Substitutions in an antibody Fv directed at a HypC-family chaperone

The target was a HypC/HybG/HupF family hydrogenase formation chaperone from the TACK group of archaea, possibly a single domain of the full protein. Its site comprised several strands, the adjoining loops and a helix rich in charged residues.

Target sequence: MCLGIPARIVNVKGDRAVVDFGGVTREVDTSLIEVSPGDYVIVHAGIVISKVDREEAEETLKLLKEIVEAISGREGPDG

Starting Fv: VH: QVQLVQSGAEVKKPGASVKVSCKAFGYTFNKYYIHWVRQAPGQGLEWVGWINPDSGITNYAQKFQGRVTMTRDTSISTAYMELSRLRSDDTAVYYCARERFYFPALEIWGQGTMVTVSS VL: DIQMTQSPSSVSASVGDRVTIACRASESINNSLNWYQQRPGKAPQLLIYAASKLQSGVPSRFSGSGSGTDFTLTINSLQPEDFATYYCQQERNMVFTFGGGTKLEIK

Predicted starting complex, target first:
Amino acid sequence: MCLGIPARIVNVKGDRAVVDFGGVTREVDTSLIEVSPGDYVIVHAGIVISKVDREEAEETLKLLKEIVEAISGREGPDG
Amino acid sequence: QVQLVQSGAEVKKPGASVKVSCKAFGYTFNKYYIHWVRQAPGQGLEWVGWINPDSGITNYAQKFQGRVTMTRDTSISTAYMELSRLRSDDTAVYYCARERFYFPALEIWGQGTMVTVSS
Amino acid sequence: DIQMTQSPSSVSASVGDRVTIACRASESINNSLNWYQQRPGKAPQLLIYAASKLQSGVPSRFSGSGSGTDFTLTINSLQPEDFATYYCQQERNMVFTFGGGTKLEIK
Repeated sequence: MCLGIPARIVNVKGDRAVVDFGGVTREVDTSLIEVSPGDYVIVHAGIVISKVDREEAEETLKLLKEIVEAISGREGPDG
Repeated sequence: QVQLVQSGAEVKKPGASVKVSCKAFGYTFNKYYIHWVRQAPGQGLEWVGWINPDSGITNYAQKFQGRVTMTRDTSISTAYMELSRLRSDDTAVYYCARERFYFPALEIWGQGTMVTVSS
Repeated sequence: DIQMTQSPSSVSASVGDRVTIACRASESINNSLNWYQQRPGKAPQLLIYAASKLQSGVPSRFSGSGSGTDFTLTINSLQPEDFATYYCQQERNMVFTFGGGTKLEIK
């Protein structure tokens, strides 16, 4: 299993890109994989290591969000 | 509960600028992209652009490059769209909309702001 | 830019009918296609995302299909509240483009 985190490419500048980790943006290294805005990727240690299908990425992000909420003890999500 | 509330109608003269606000309620403002979409009377929907409220990064439709500026104030959970050098064909209802967290789509819409540009 | 062509521009149908609306992209957008309903005087509402996924709260009589360049929205058993204009919209590469809309008139 890859230990990277799914993200969406927001924009690309040279061999770096801004990615979106579900609302939080970070700059990452894209020198290994050619990417375009809107691509879904796996990021490990600040480096894009693969592209992924957006449905797979979205399921992974959804699961990670649920795990974080369960660990943090957040109140129920419904209003 | 989750809703977007926009500023009131505006009447402007050609050459002026307009700034429309969009205040978010019921969710974490900076986690979701805000888009702006306009609709001229009797016409279809036209995408203007988006802003990422966390970073402030924007992307505008090519038609609006150089005339539109999208900003936000995260302390009051509010997004803004400013359109400059107005002309009569900018008369439209301007909507803000929140992108889904997953699979980009506009799932929550503001009520719209009528902007009328007339001499 | 990716162009979106909707057809027909308008359609008249009766309550209970099955209505199909088409949307075509100028190049492949895989399944990056959304559908919206707009009732007169109201903001649009999301119906379908990712070509075929039903938005929460949308009646099951609405369905979307297609991939690549050709997409359809189907309303099975049309209801009076379905009188509205329908828009497709592509979201590839974080650039959005709407189709021209299809006005659905009941009766």

Binder residues carry the prefix H: (heavy chain) or L: (light chain), and target residues carry none. Numbering is sequential along each chain. All structures and effects were derived by computation, and none was measured experimentally. Each mutant was made from the best design so far, the incumbent, and compared with it.

H:P104R likely made the Fv a looser binder than the starting design. The CDR-H3 proline had only grazed R8, Y40 and R54, and the mutant could not be placed reliably on the target. A long cationic side chain may have been ill suited to a position between target arginines.

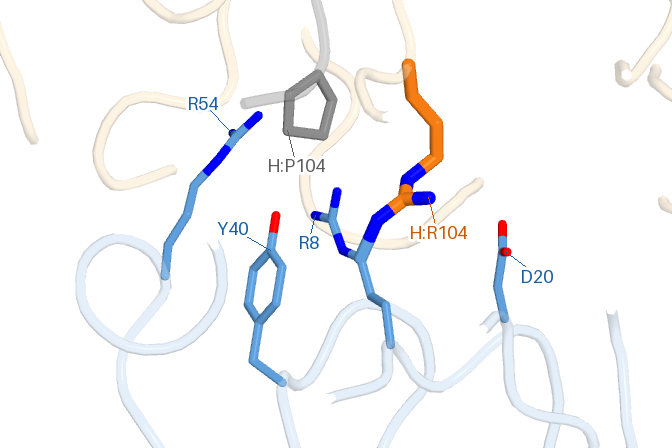
H:P104R near R8, D20, Y40 and R54, with the old side chain in gray, the new one in orange and target residues in blue. These views use one predicted model apiece and draw its polar contacts as dashes; only those that persist from model to model count as bonds in the text.

The binder bearing L:S32W + L:N93I was predicted to engage the target far less tightly than the incumbent. L:S32 in CDR-L1 had hydrogen-bonded to R54, whereas L:N93 in CDR-L3 had scarcely reached P37. No dependable model of the complex emerged. Crowding of R54 by tryptophan was a plausible cause, but the two substitutions were not separated.

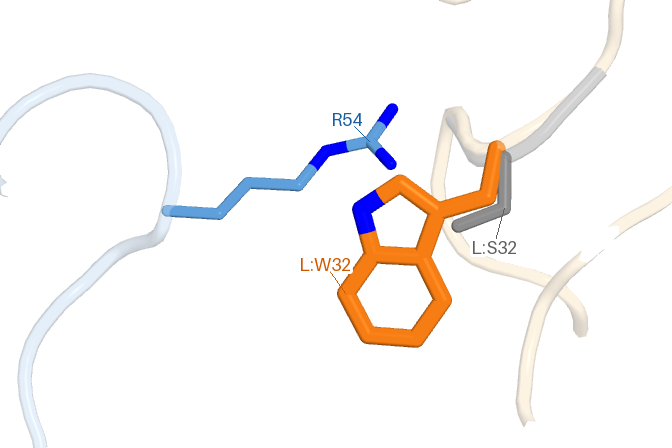
L:S32W beside R54, with the mutant laid onto the earlier design's pose.

In the presence of H:F103W, modelled binding appeared diminished. The CDR-H3 phenylalanine had rested against R54, E55 and E58 on the helix. The larger indole may have fitted poorly in this background, although the mutant's placement was too uncertain to show it.

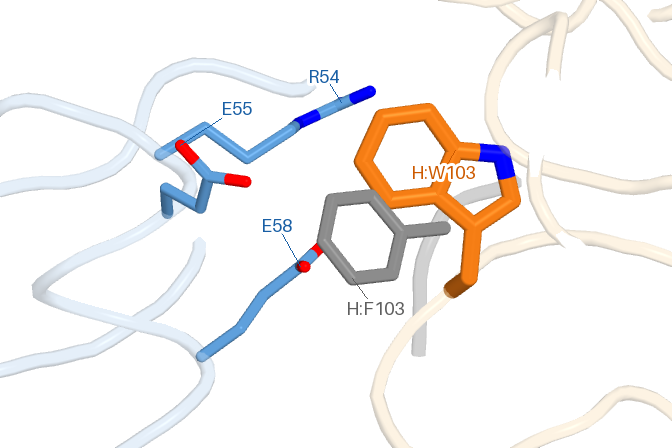
H:F103W with R54, E55 and E58.

Adding H:P104F was expected to weaken binding. The proline's faint contacts with R8, Y40 and R54 again gave way to an unresolved binding mode. Since both an aromatic and a cationic replacement lost ground, the proline's compactness or its restraint of the loop probably mattered.

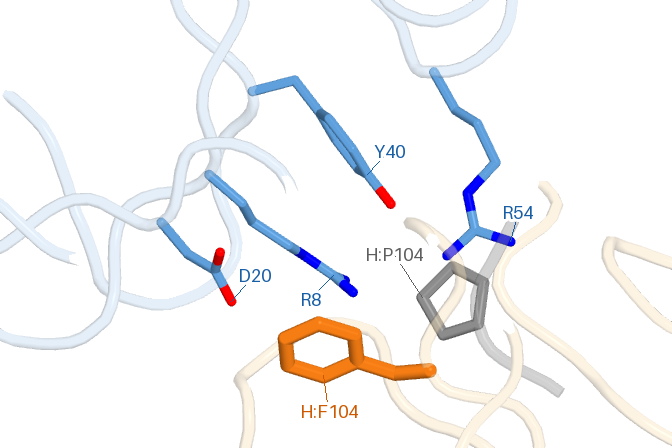
H:P104F with R8, D20, Y40 and R54.

L:N93Y made predicted binding stronger. Where asparagine had merely brushed P37, tyrosine lay against S36, suggesting that the longer side chain reached this target loop better. Although H:I57 lost its contact with V18, the mutant became the incumbent.

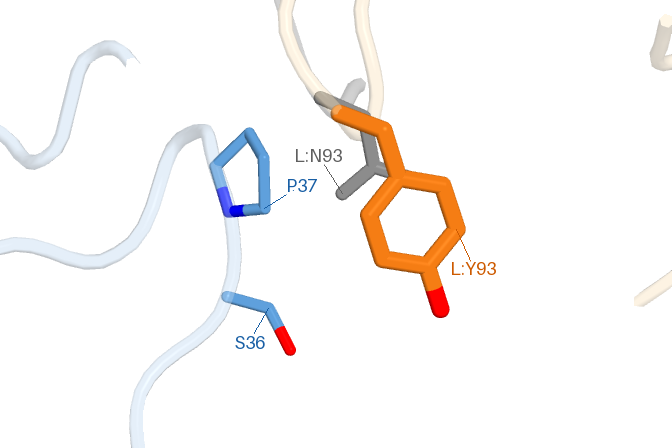
L:N93Y with S36 and P37.

H:S55A + H:Y102F likely made the Fv a far tighter binder, and both substitutions were carried forward. In CDR-H2, alanine touched T25 as serine had. In CDR-H3, phenylalanine retained the tyrosine's backbone hydrogen bond to Y40 and its packing against E58 and L61, and also reached P6, A7, F21, G22, Y40 and A57. Shedding the hydroxyl presumably let the ring settle into a largely nonpolar pocket between strands and helix. Elsewhere, H:D54 gained hydrogen bonds to T25 and H:R100 a salt bridge to E58, while H:N52 released G23 and H:F103 left E55. This mutant alone could not apportion the gain.

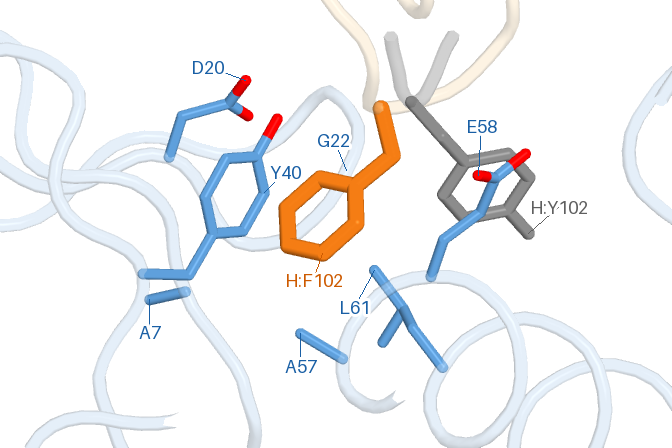
H:Y102F with A7, D20, G22, Y40, A57, E58 and L61.

With H:Y32H present, computed binding appeared diminished. The CDR-H1 tyrosine had leaned on D78, near the target's C terminus, whereas histidine held no stable contact. The H:R100 salt bridge and some CDR-H2 contacts with T25 also disappeared, so the cost may have extended beyond the substituted position.

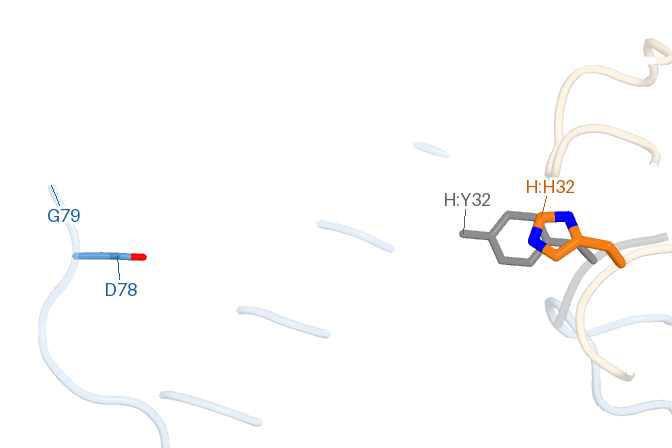
H:Y32H with D78 and G79.

Introducing H:E99F was predicted to make binding much weaker. The CDR-H3 glutamate had formed a salt bridge with R8, which phenylalanine hardly touched. H:R100 also lost its bridge to E58. New packing elsewhere, including H:F101 against R8, apparently could not replace the charge pairing.

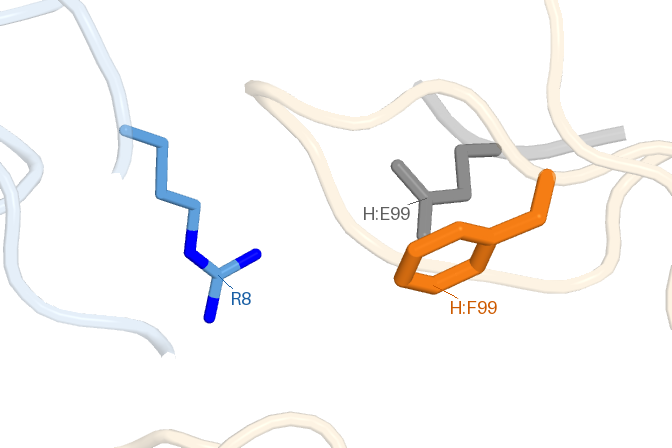
H:E99F with R8.

H:R100K made little difference to predicted binding and was not retained. The arginine had paired with E58 but also sat close to the like-charged K62, while lysine made no lasting contact. Giving up an attraction and a repulsion together may have left the balance unchanged.

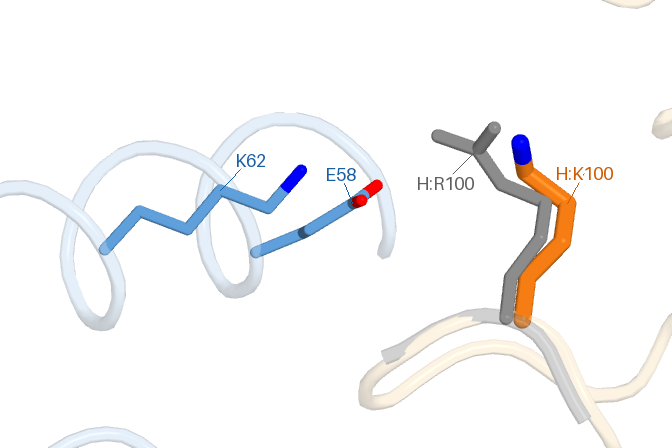
H:R100K with E58 and K62.

The binder bearing H:Y32H + H:F103W engaged the target about as tightly as the incumbent in the models, and did not displace it. Histidine again lost D78, and H:D54 and H:A55 let go of T25, but tryptophan spread across R54, E55 and E58 where phenylalanine had met only R54. Because H:Y32H alone had been unfavorable, the tryptophan seemed to compensate here, despite its poor result in the starting design.

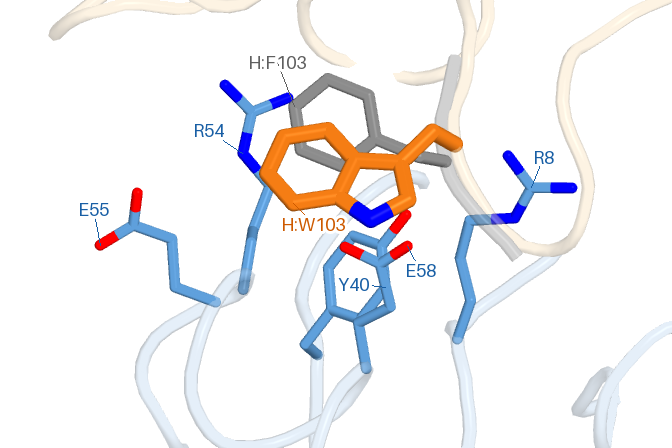
H:F103W with R8, Y40, R54, E55 and E58.

In the presence of the reversion H:F102Y, predicted binding was diminished. Tyrosine kept E58 and L61 but lost the rest of the pocket and the backbone hydrogen bond to Y40. With H:A55 still in place, this isolated a contribution from H:F102 and supported the inference that the pocket disfavored a hydroxyl.

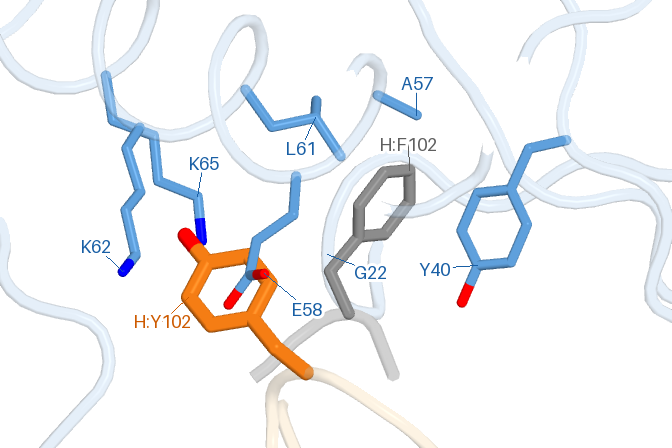
H:F102Y with G22, Y40, A57, E58, L61, K62 and K65.

Adding the reversion L:Y93N was expected to leave binding about the same, and tyrosine was kept. Asparagine only skimmed S36 and P37, while H:I57 gained packing against V10 and V18. That exchange may have offset the lost packing on S36, making the earlier advantage of tyrosine dependent on background.

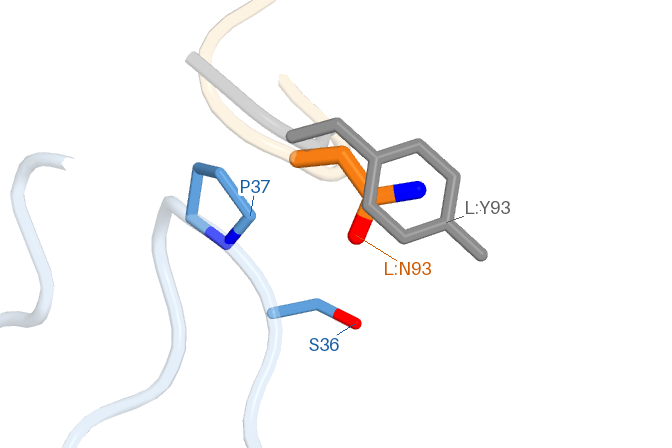
L:Y93N with S36 and P37.

L:K53E likely made the binder neither tighter nor looser, and the incumbent stood. In CDR-L2, a salt bridge to E55 became a close approach of like charges, while H:N52 regained a hydrogen bond to the G23 backbone. The contacts did not readily explain why charge reversal was tolerated.

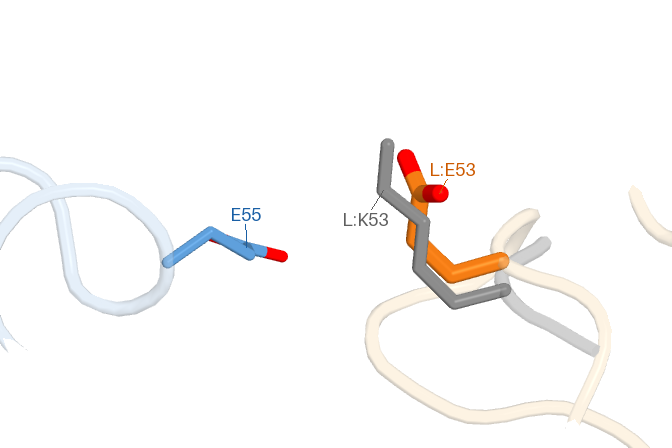
L:K53E with E55.

The binder bearing H:Y32H + L:N30S was computed to engage the target less tightly than the incumbent. Neither asparagine nor serine at L:30 made a persistent contact. The packing on D78 was lost, as were the contacts of H:F101 with K65 and H:F102 with P6. The outcome resembled that of H:Y32H alone, with no sign of rescue by the serine.

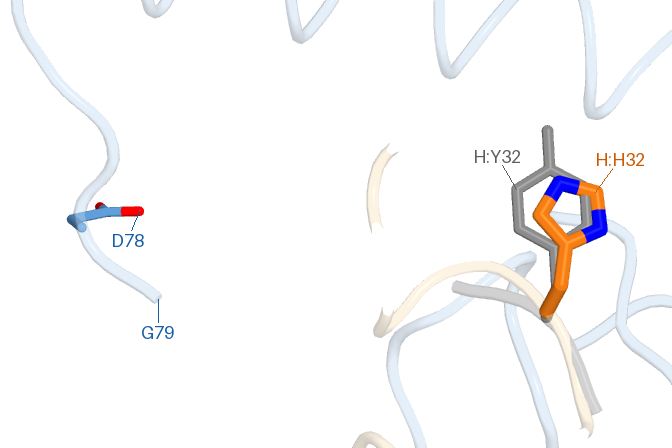
H:Y32H, from H:Y32H + L:N30S, with D78 and G79.

With L:S32T present, modelled binding appeared diminished. Serine had hydrogen-bonded to R54, whereas threonine only pressed against it, and the H:R100 salt bridge to E58 was lost too. The added methyl group may have turned the hydroxyl away, consistent with limited room beside R54.

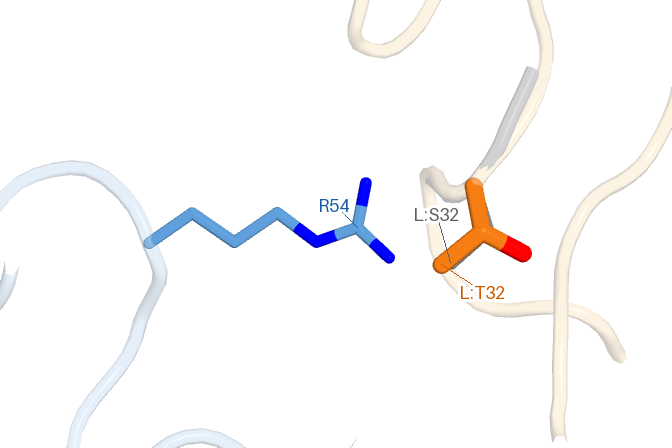
L:S32T with R54.

Adding H:Y32E was predicted to make binding weaker. Glutamate gave up the tyrosine's contact with D78 and found no other partner, and CDR-H2 lost part of its hold on T25. Repulsion from D78 may have contributed, but the histidine results pointed to loss of the tyrosine's packing as the shared cause.

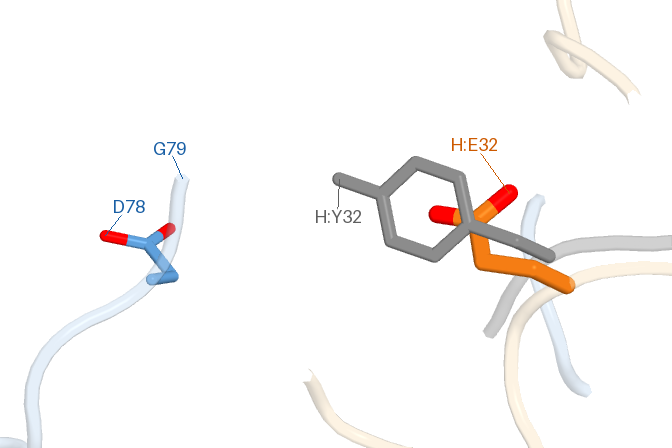
H:Y32E with D78 and G79.

H:Y32H + H:N52S made computed binding weaker. At H:52 in CDR-H2, both asparagine and serine lay at the edge of contact with T25. Histidine once more failed to hold D78, while H:F101 lost K65 and H:F102 lost P6 and A7. Any effect of the serine could not be distinguished from that of the histidine.

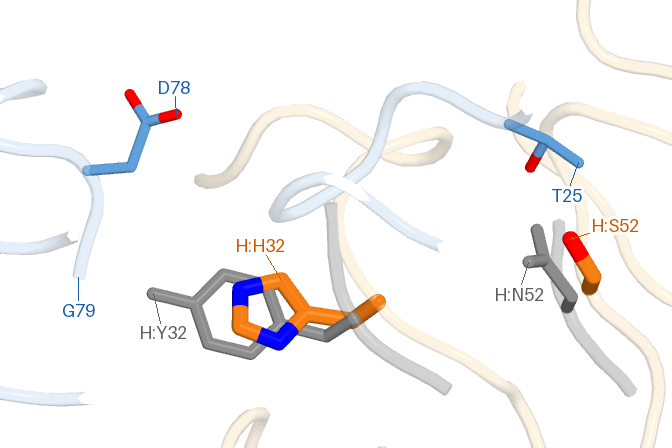
H:Y32H + H:N52S with T25, D78 and G79.

H:Y33F likely made the Fv a tighter binder, and it became the incumbent. The CDR-H1 tyrosine had packed against D20 alone, whereas phenylalanine also met R8 and V10. In addition, H:K31 reached G23, H:N52 hydrogen-bonded to T25 and H:I57 returned to V18. Removing the hydroxyl probably allowed the ring to sit closer to the strands.

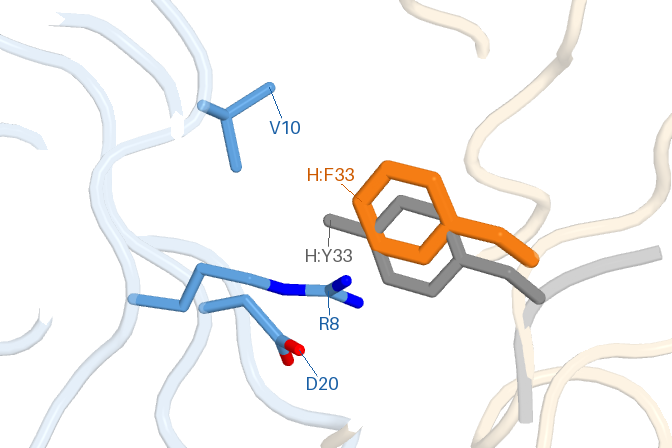
H:Y33F with R8, V10 and D20.

The best design overall carried H:Y33F + H:S55A + H:Y102F + L:N93Y. It was predicted to bind far more tightly than the starting Fv, and its interface was modelled with confidence.

Final Fv: VH: QVQLVQSGAEVKKPGASVKVSCKAFGYTFNKYFIHWVRQAPGQGLEWVGWINPDAGITNYAQKFQGRVTMTRDTSISTAYMELSRLRSDDTAVYYCARERFFFPALEIWGQGTMVTVSS VL: DIQMTQSPSSVSASVGDRVTIACRASESINNSLNWYQQRPGKAPQLLIYAASKLQSGVPSRFSGSGSGTDFTLTINSLQPEDFATYYCQQERYMVFTFGGGTKLEIK

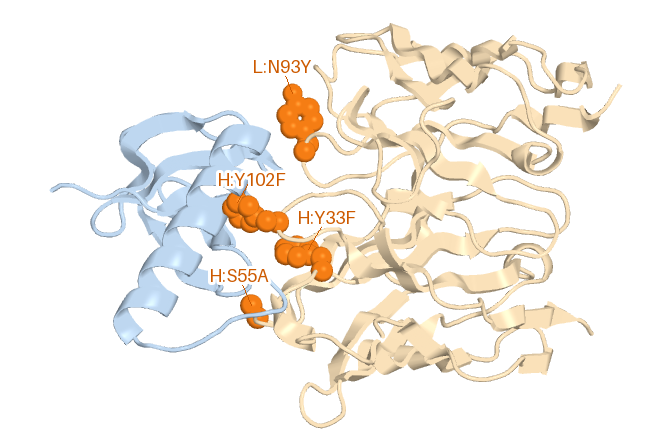
The final complex, with the target in pale blue, the binder in pale orange and the side chains that differ from the start as orange spheres.

Taken together, the predictions favored phenylalanine over tyrosine at two positions: H:102, in the pocket lined by P6, A7, F21, Y40, A57 and L61, and H:33, against R8, V10 and D20. Around these they favored an acidic side chain at H:99 to pair with R8, a small hydrogen-bonding serine at L:32 beside R54, and proline at H:104. Tyrosine was preferred at H:32, where it hydrogen-bonded to the D78 backbone in the final model. That model no longer showed the L:S32 hydrogen bond, and R54 was held by L:N31, L:E91 and H:F103. H:F101 on the helix, H:W50 on V10, H:D54 on T25 and L:M94 on R8, P37 and G38 also formed part of the interface but were never varied.

The predictions were more permissive at H:100 and L:53, where individual salt bridges could be given up. The value of tyrosine at L:93 and the tolerance of tryptophan at H:103 depended on background, and alanine at H:55 was never tested alone. They argued against a hydroxyl on the H:102 ring, an aromatic in place of H:E99, bulky residues at H:104, added bulk at L:32, and histidine or glutamate at H:32.